# A minibinder against a CheW-like domain-containing protein from Enterocloster

Target sequence: MEKGICIFGRESAMKESFLCYESGDSLFLIMLDAVLHILEAPADGQECVKFQDHEIPVQDFCRRFGGCPREESRYAVLLKAGDRLGGFLAEQILGVCELEVESFKVLPREVRGQANAFLQEAVWVETAGSYGFLVDSEKLF

Starting binder, 65 residues: MSKASELAEKLRALIKKVENGELSPEEMREGFRELGKEFKEYLDEDDEFAVLYIYLQAFKIKVLQ

All structures and binding effects described here were computed, and none was measured.

## Round 1: A50G

Ala50, in the binder's third helix, lay against the target's Tyr131. Modelling indicated that replacing it with glycine greatly strengthened the interface.

Gly50 only grazed Tyr131, while the binder's Phe59 gained contact with the target's Val111. Glycine usually costs helix stability, but losing the methyl group may have let this helix settle better against the target. The variant became the template, the design on which further substitutions were made.

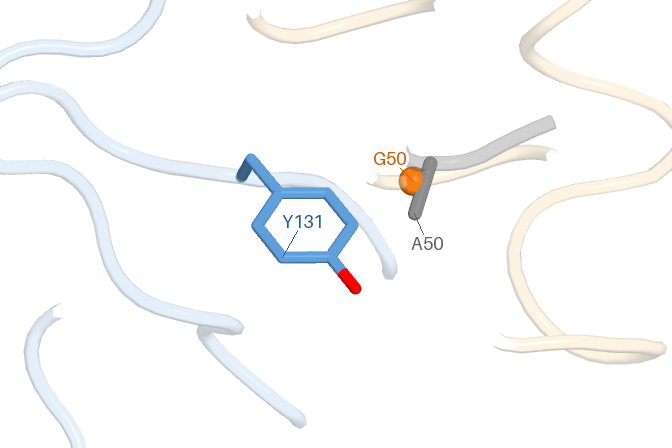
A50G beside the target's Tyr131, with the old side chain gray, the new one orange and target residues blue. Each close-up shows one of several predicted models, with close polar atoms joined by dashes; the discussion ignores those that don't recur across predictions.

## Round 2: Y55A, Q57K and Q65N

In the third helix, Tyr55 covered the target's Pro108, Glu110 and Val111, and Gln57 hydrogen-bonded to its Ser26 and touched Phe133. The terminal Gln65 skimmed the target's Arg64. Modelled together, the substitutions appeared to leave binding about the same, and the template stayed.

Ala55 still reached Pro108 and Val111, Lys57 bonded to the target's Asp25 backbone, and Asn65 met its Phe65. The binder shifted, gaining a salt bridge from its Asp47 to the target's Lys105 but losing one from its Arg33 to Asp25. Gains and losses probably cancelled.

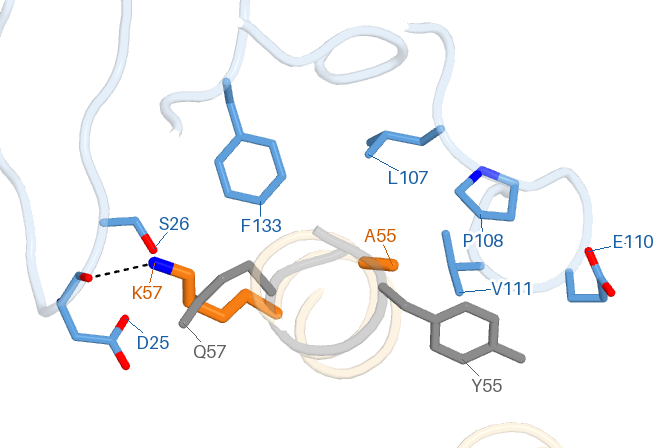
Y55A and Q57K with the target's Asp25, Ser26, Pro108, Glu110, Val111 and Phe133.

## Round 3: A8R, P25K and Q65N

The binder's Ala8 and Pro25, in its first and second helices, had no lasting contact with the target, and Gln65 only brushed the target's Arg64. The combination produced tighter predicted binding and became the template.

Arg8 and Lys25 also stayed clear of the target. Asn65 nestled against the target's Phe65 and Ala115, hydrogen-bonding to both backbones, and the binder's Ile61 picked up the target's Phe118. A better anchored terminus was a plausible cause, although Q65N was never tested alone and had also been part of round 2's tie.

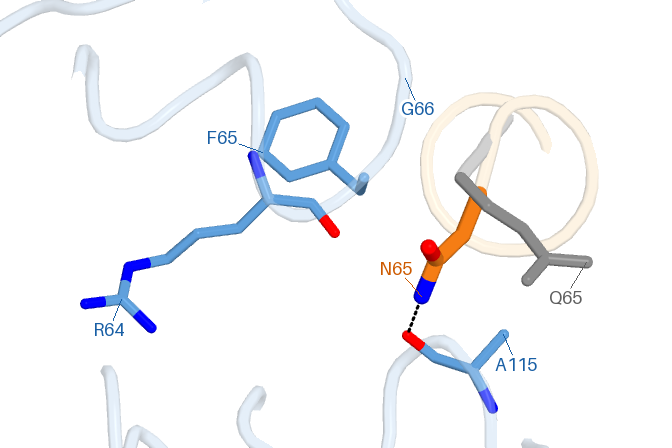
Q65N with the target's Arg64, Phe65, Gly66 and Ala115.

## Round 4: K40F, L43V and I61V

In the second helix, Lys40 grazed the target's Ser130, and Leu43 rested on its Trp124, Ser130 and Tyr131. The binder's Ile61 sat among the target's Phe28, Phe65, Asn116, Phe118 and Leu119. The predicted advantage went to the template by a wide margin.

The variant could not be placed reliably. Both valines shortened side chains at largely hydrophobic patches and may have left gaps, though Phe40 could also have contributed.

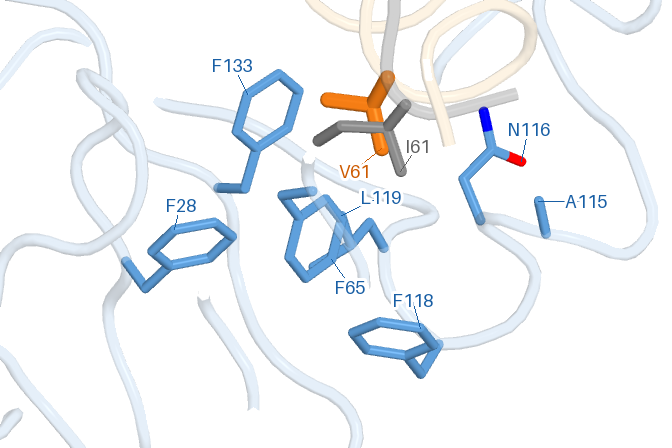
I61V with the target's Phe28, Phe65, Asn116, Phe118 and Leu119.

## Round 5: Y53F, I61M and L64S

Along the third helix, Tyr53 leaned on the target's Tyr131, Ile61 occupied the patch around its Phe28 and Phe65, and Leu64 touched its Gly66. Predicted binding worsened sharply, so the template was kept.

Phe53 left Tyr131 and only brushed the target's Asp25. Met61 reached the target's Phe133 but gave up Asn116 and Phe118, while Ser64 bonded to the Phe65 backbone. The binder's Leu43 also lost the target's Trp124 and Tyr131. The new contacts apparently could not replace the aromatic packing that was lost.

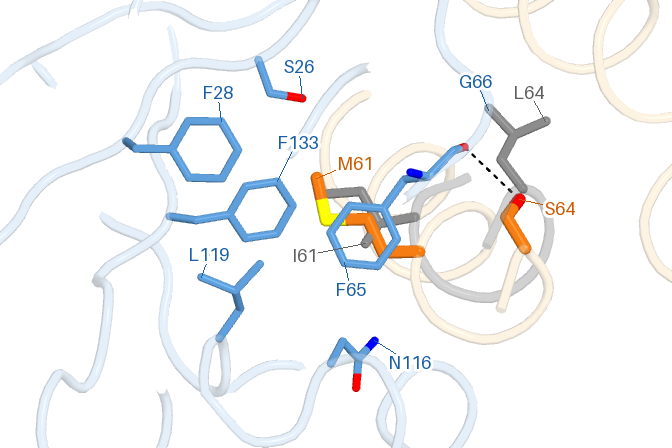
I61M and L64S with the target's Phe28, Phe65, Gly66, Asn116, Leu119 and Phe133.

## Round 6: D47E

The binder's Asp47, early in the third helix, had no persistent partner on the target. The D47E variant was predicted to keep roughly the same affinity, and it was not adopted.

The longer glutamate formed a salt bridge with the target's Lys105. Such pairs often add little when exposed, because water already solvates both charges well, and that may have applied here.

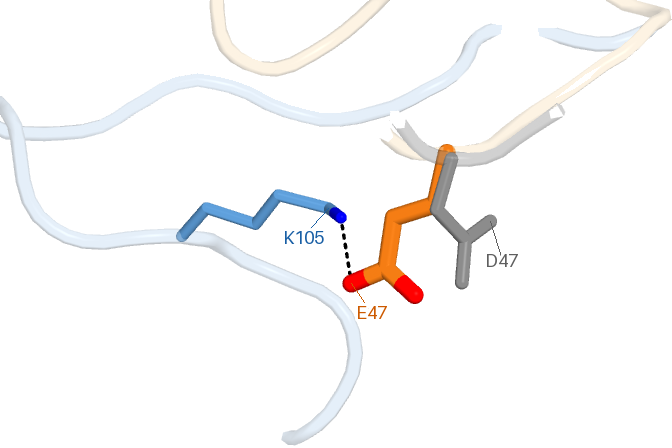
D47E with the target's Lys105.

## Round 7: K40R, F59Y and K60A

The binder's Lys40 skimmed the target's Ser130, Phe59 lay against its Val111, and Lys60 hydrogen-bonded to its Ser26. According to the model, these substitutions together strengthened the interface, and the variant became the template.

Arg40 lightly touched the target's Asp25 and Ser130, Tyr59 only grazed Val111, and Ala60 had no steady partner. The binder's Arg33 gained a hydrogen bond to the target's Cys68 backbone. These contacts did not clearly explain the gain, but the lysine's bond to Ser26 was evidently dispensable in this combination.

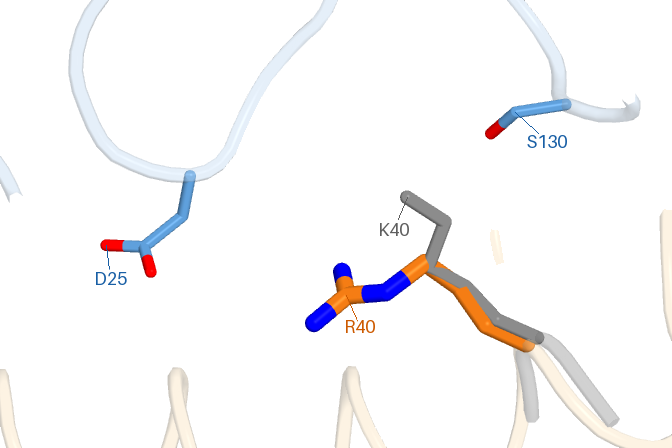
K40R with the target's Asp25 and Ser130.

## Round 8: L43Q, I54M and Y59W

The binder's Leu43 rested on the target's Trp124, Ser130 and Tyr131, Ile54 sat against its Ala122, Tyr131 and Phe133, and Tyr59 skimmed Val111. The modelled changes appeared to impair binding severely, leaving the template in place.

Met54 kept the isoleucine's partners and Trp59 lay against Val111, but Gln43 only grazed the target's Trp124 and Gly129. The binder's Arg33 lost its packing against the target's Asp25 and Arg70, and its bond to Cys68. A polar amide probably suited the aromatic patch poorly, though methionine's different shape may also have mattered.

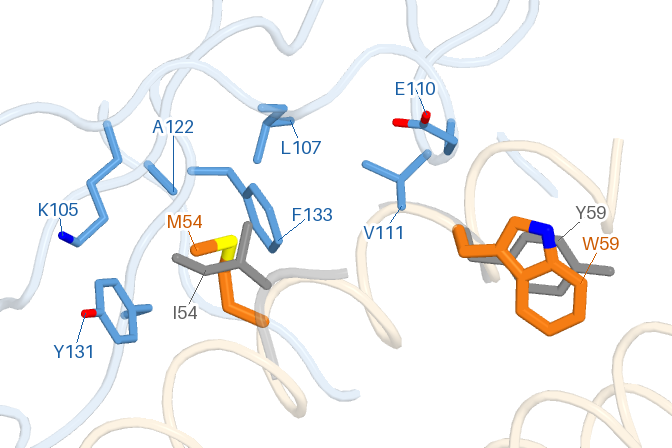
I54M and Y59W with the target's Val111, Ala122, Tyr131 and Phe133.

## Round 9: R29K, L43Q and I54Q

Arg29, in the second helix, hydrogen-bonded to the target's Gly66 backbone, while the binder's Leu43 and Ile54 flanked the target's Tyr131. These substitutions produced much weaker predicted binding and were discarded.

No dependable complex emerged. Putting glutamine at both hydrophobic anchors was the likeliest cause, since buried amides need hydrogen-bond partners.

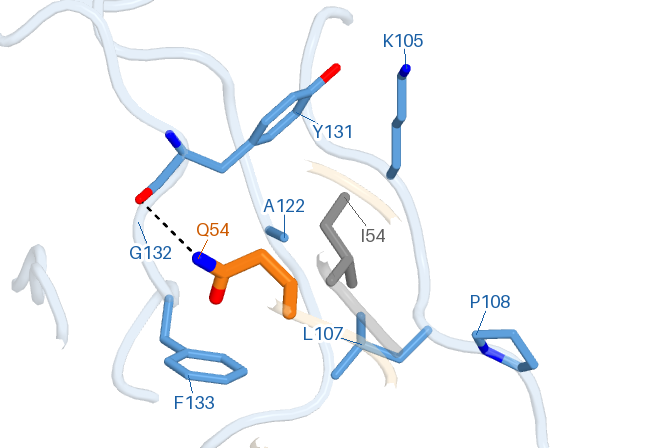
I54Q with the target's Ala122, Tyr131 and Phe133.

## Round 10: L52N, Y53F and Y55A

The binder's Leu52 made no regular target contact, Tyr53 met the target's Tyr131, and Tyr55 covered its Pro108, Glu110 and Val111. The predicted comparison strongly favored the template, which was retained.

The variant's position was uncertain. Y55A had been tolerated with other substitutions in round 2, whereas Y53F had also featured in round 5's decline. Suspicion therefore fell on the missing hydroxyl at position 53, or on Asn52, a poor helix former.

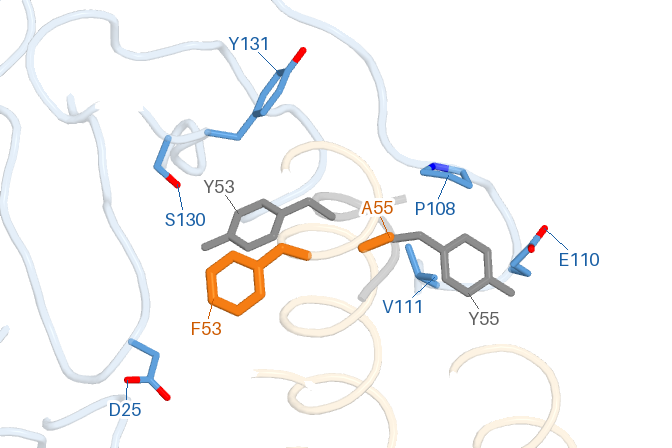
Y55A and Y53F with the target's Pro108, Glu110, Val111 and Tyr131.

## Round 11: R33H, I54L and Y59H

The binder's Arg33 formed a salt bridge with the target's Asp25 and bonded to its Cys68 backbone, despite lying against the like-charged Arg70. Ile54 sat on the target's Ala122, Tyr131 and Phe133, and Tyr59 brushed its Val111. Computed binding deteriorated markedly, and the template stood.

No binding mode was convincing. Histidine, shorter and mostly neutral, was unlikely to replace the arginine's interactions, but the other substitutions could have shared the blame.

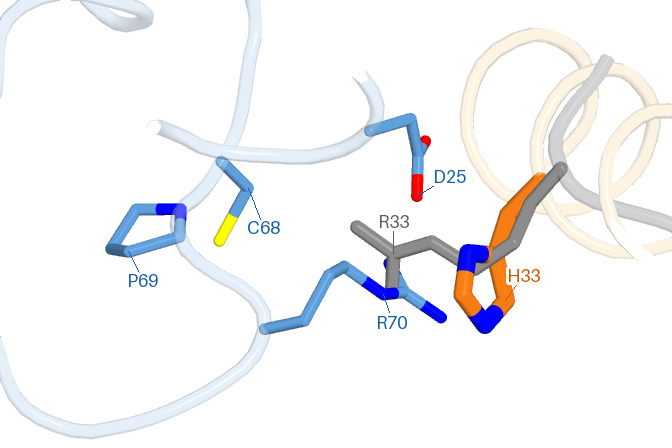
R33H with the target's Asp25, Cys68, Pro69 and Arg70.

## Round 12: K37R, L43I and I54L

Lys37, in the second helix, had no steady target contact, while the binder's Leu43 and Ile54 lay against the target's strand surface around Tyr131. The variant was predicted to lose much of its affinity and was set aside.

Arg37 remained unengaged, and Ile43 kept only the target's Trp124. Leu54 held its old partners and added the target's Leu107, but the binder's Asp44, Tyr53 and Tyr55 lost the target's Trp124, Tyr131 and Pro108, respectively. Leucine and isoleucine differ only in branching, so shape seemed to matter as well as hydrophobicity.

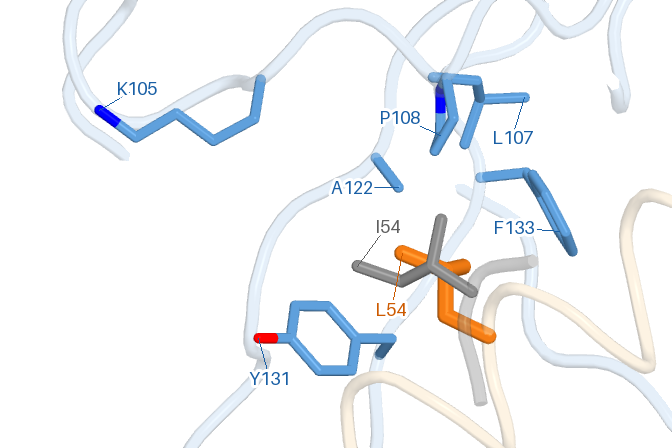
I54L with the target's Leu107, Ala122, Tyr131 and Phe133.

## Round 13: Y55L, A58S and K62I

The third-helix residues Tyr55, Ala58 and Lys62 all touched the target's Val111. Ala58 also met the target's Phe133 and bonded through its own backbone to Asn116, and Lys62 bonded to the target's Glu110 backbone. Modelling pointed to a greatly weakened interface, so the template was unchanged.

The binder found no well-defined placement. Isoleucine could not supply the lysine's side-chain hydrogen bond, and serine brought a hydroxyl into a largely nonpolar spot, either of which might have hurt.

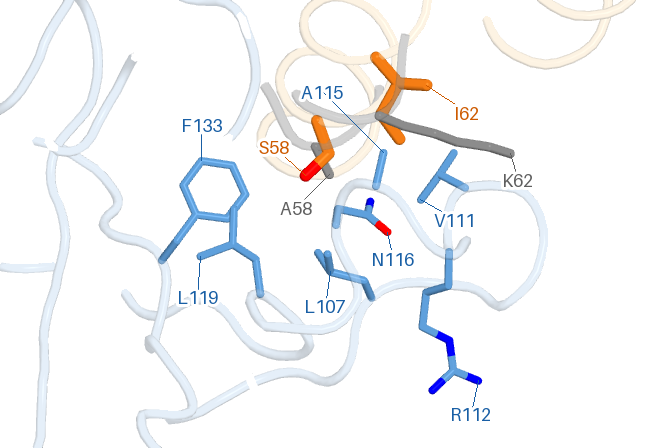
K62I and A58S with the target's Val111, Asn116 and Phe133.

## Round 14: R33N, A58L and K62P

The binder's Arg33 paired with the target's Asp25, Ala58 fitted against its Val111 and Phe133, and Lys62 bonded to its Glu110 backbone. In the model, the substitutions appeared to damage binding badly, and none was kept.

The geometry of the complex was unresolved. Asparagine removed a charge, leucine may have crowded the alanine's site, and proline probably distorted the helix.

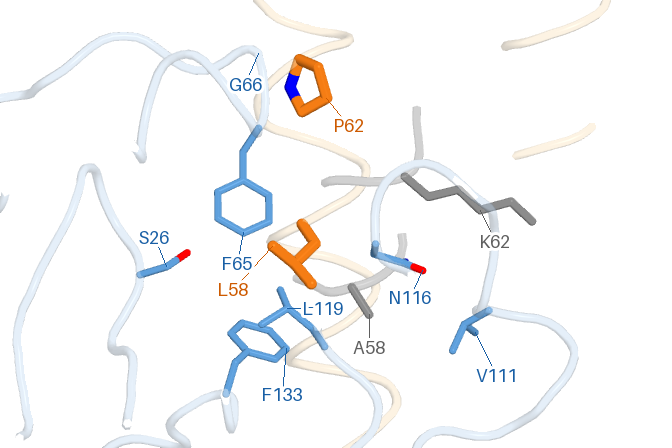
A58L and K62P with the target's Val111, Asn116, Leu119 and Phe133.

## Round 15: L43Y, I54M and A58D

The binder's Leu43, Ile54 and Ala58 made hydrophobic contacts running from the target's Trp124 across Tyr131 and Phe133 to Val111. Replacing them yielded far weaker predicted binding, and the template remained.

No arrangement could be trusted. A carboxylate beside Val111 and Phe133 was probably costly, although the bulkier Tyr43 and flexible Met54 could not be cleared.

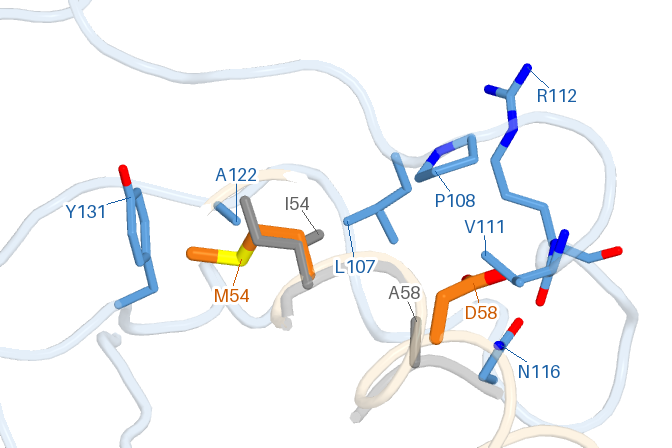
I54M and A58D, laid onto the template's pose, with the target's Val111, Asn116, Ala122 and Tyr131.

## Round 16: I54E

The binder's Ile54, in contact with the target's Ala122, Tyr131 and Phe133, was changed on its own. The template held a large predicted advantage and was kept.

The variant had no credible docked position. Here the loss belonged to one substitution, most likely because glutamate removed hydrophobic packing and put a charge on a nonpolar surface.

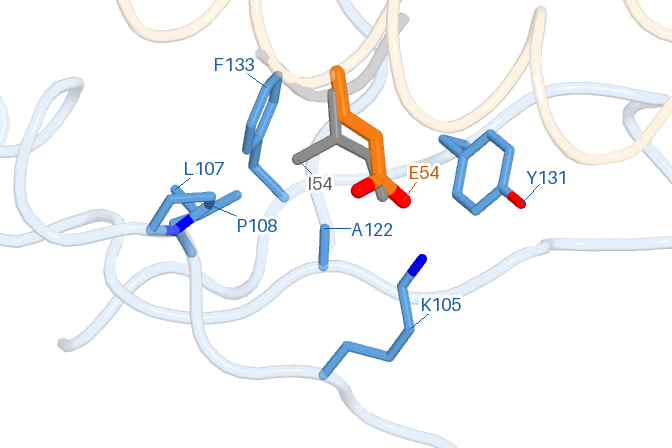
I54E with the target's Ala122, Tyr131 and Phe133.

## The resulting design

The best design came from round 7 and carried A8R, P25K, K40R, A50G, F59Y, K60A and Q65N. Its interface was modelled with confidence, and its predicted binding far exceeded that of the starting binder.

Final sequence: MSKASELREKLRALIKKVENGELSKEEMREGFRELGKEFREYLDEDDEFGVLYIYLQAYAIKVLN

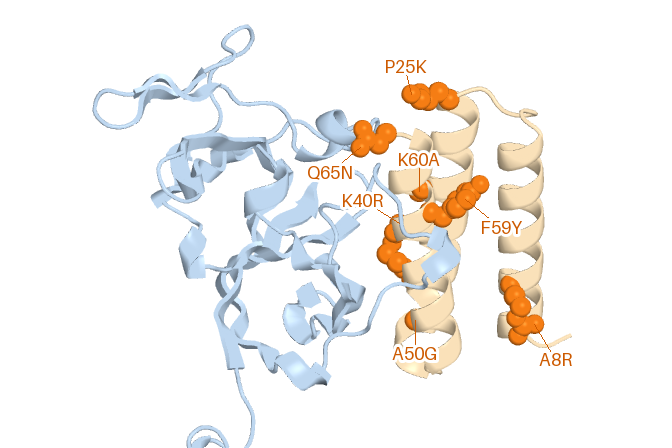
The whole final complex, with the target pale blue, the binder pale orange and side chains that differ from the start as orange spheres.

## What this target wants from a binder

The predictions favored a hydrophobic core of closely matched shape: the binder's Leu43 on the target's Trp124 and Tyr131, Ile54 on Ala122, Tyr131 and Phe133, a small Ala58 against Val111, and Ile61 among Phe28, Phe65 and Phe118. Every variant that altered these binder positions fared much worse, though only I54E was tested alone. Glycine at binder position 50, beside the target's Tyr131, gave the only gain traceable to a single substitution.

Around that core, the predictions favored keeping the binder's Tyr53 against the target's Tyr131, Arg33 paired with Asp25, and Arg29, Lys62 and Asn65 bonding to the target's backbone, although this evidence came from combined changes. The binder's Tyr55, Gln57 and Lys60 appeared more negotiable, and an added salt bridge to the target's Lys105 made little difference. The changes to avoid, by these predictions, were charged or polar groups in the core, extra bulk at position 58, proline in the third helix, and even conservative swaps of the hydrophobic anchors.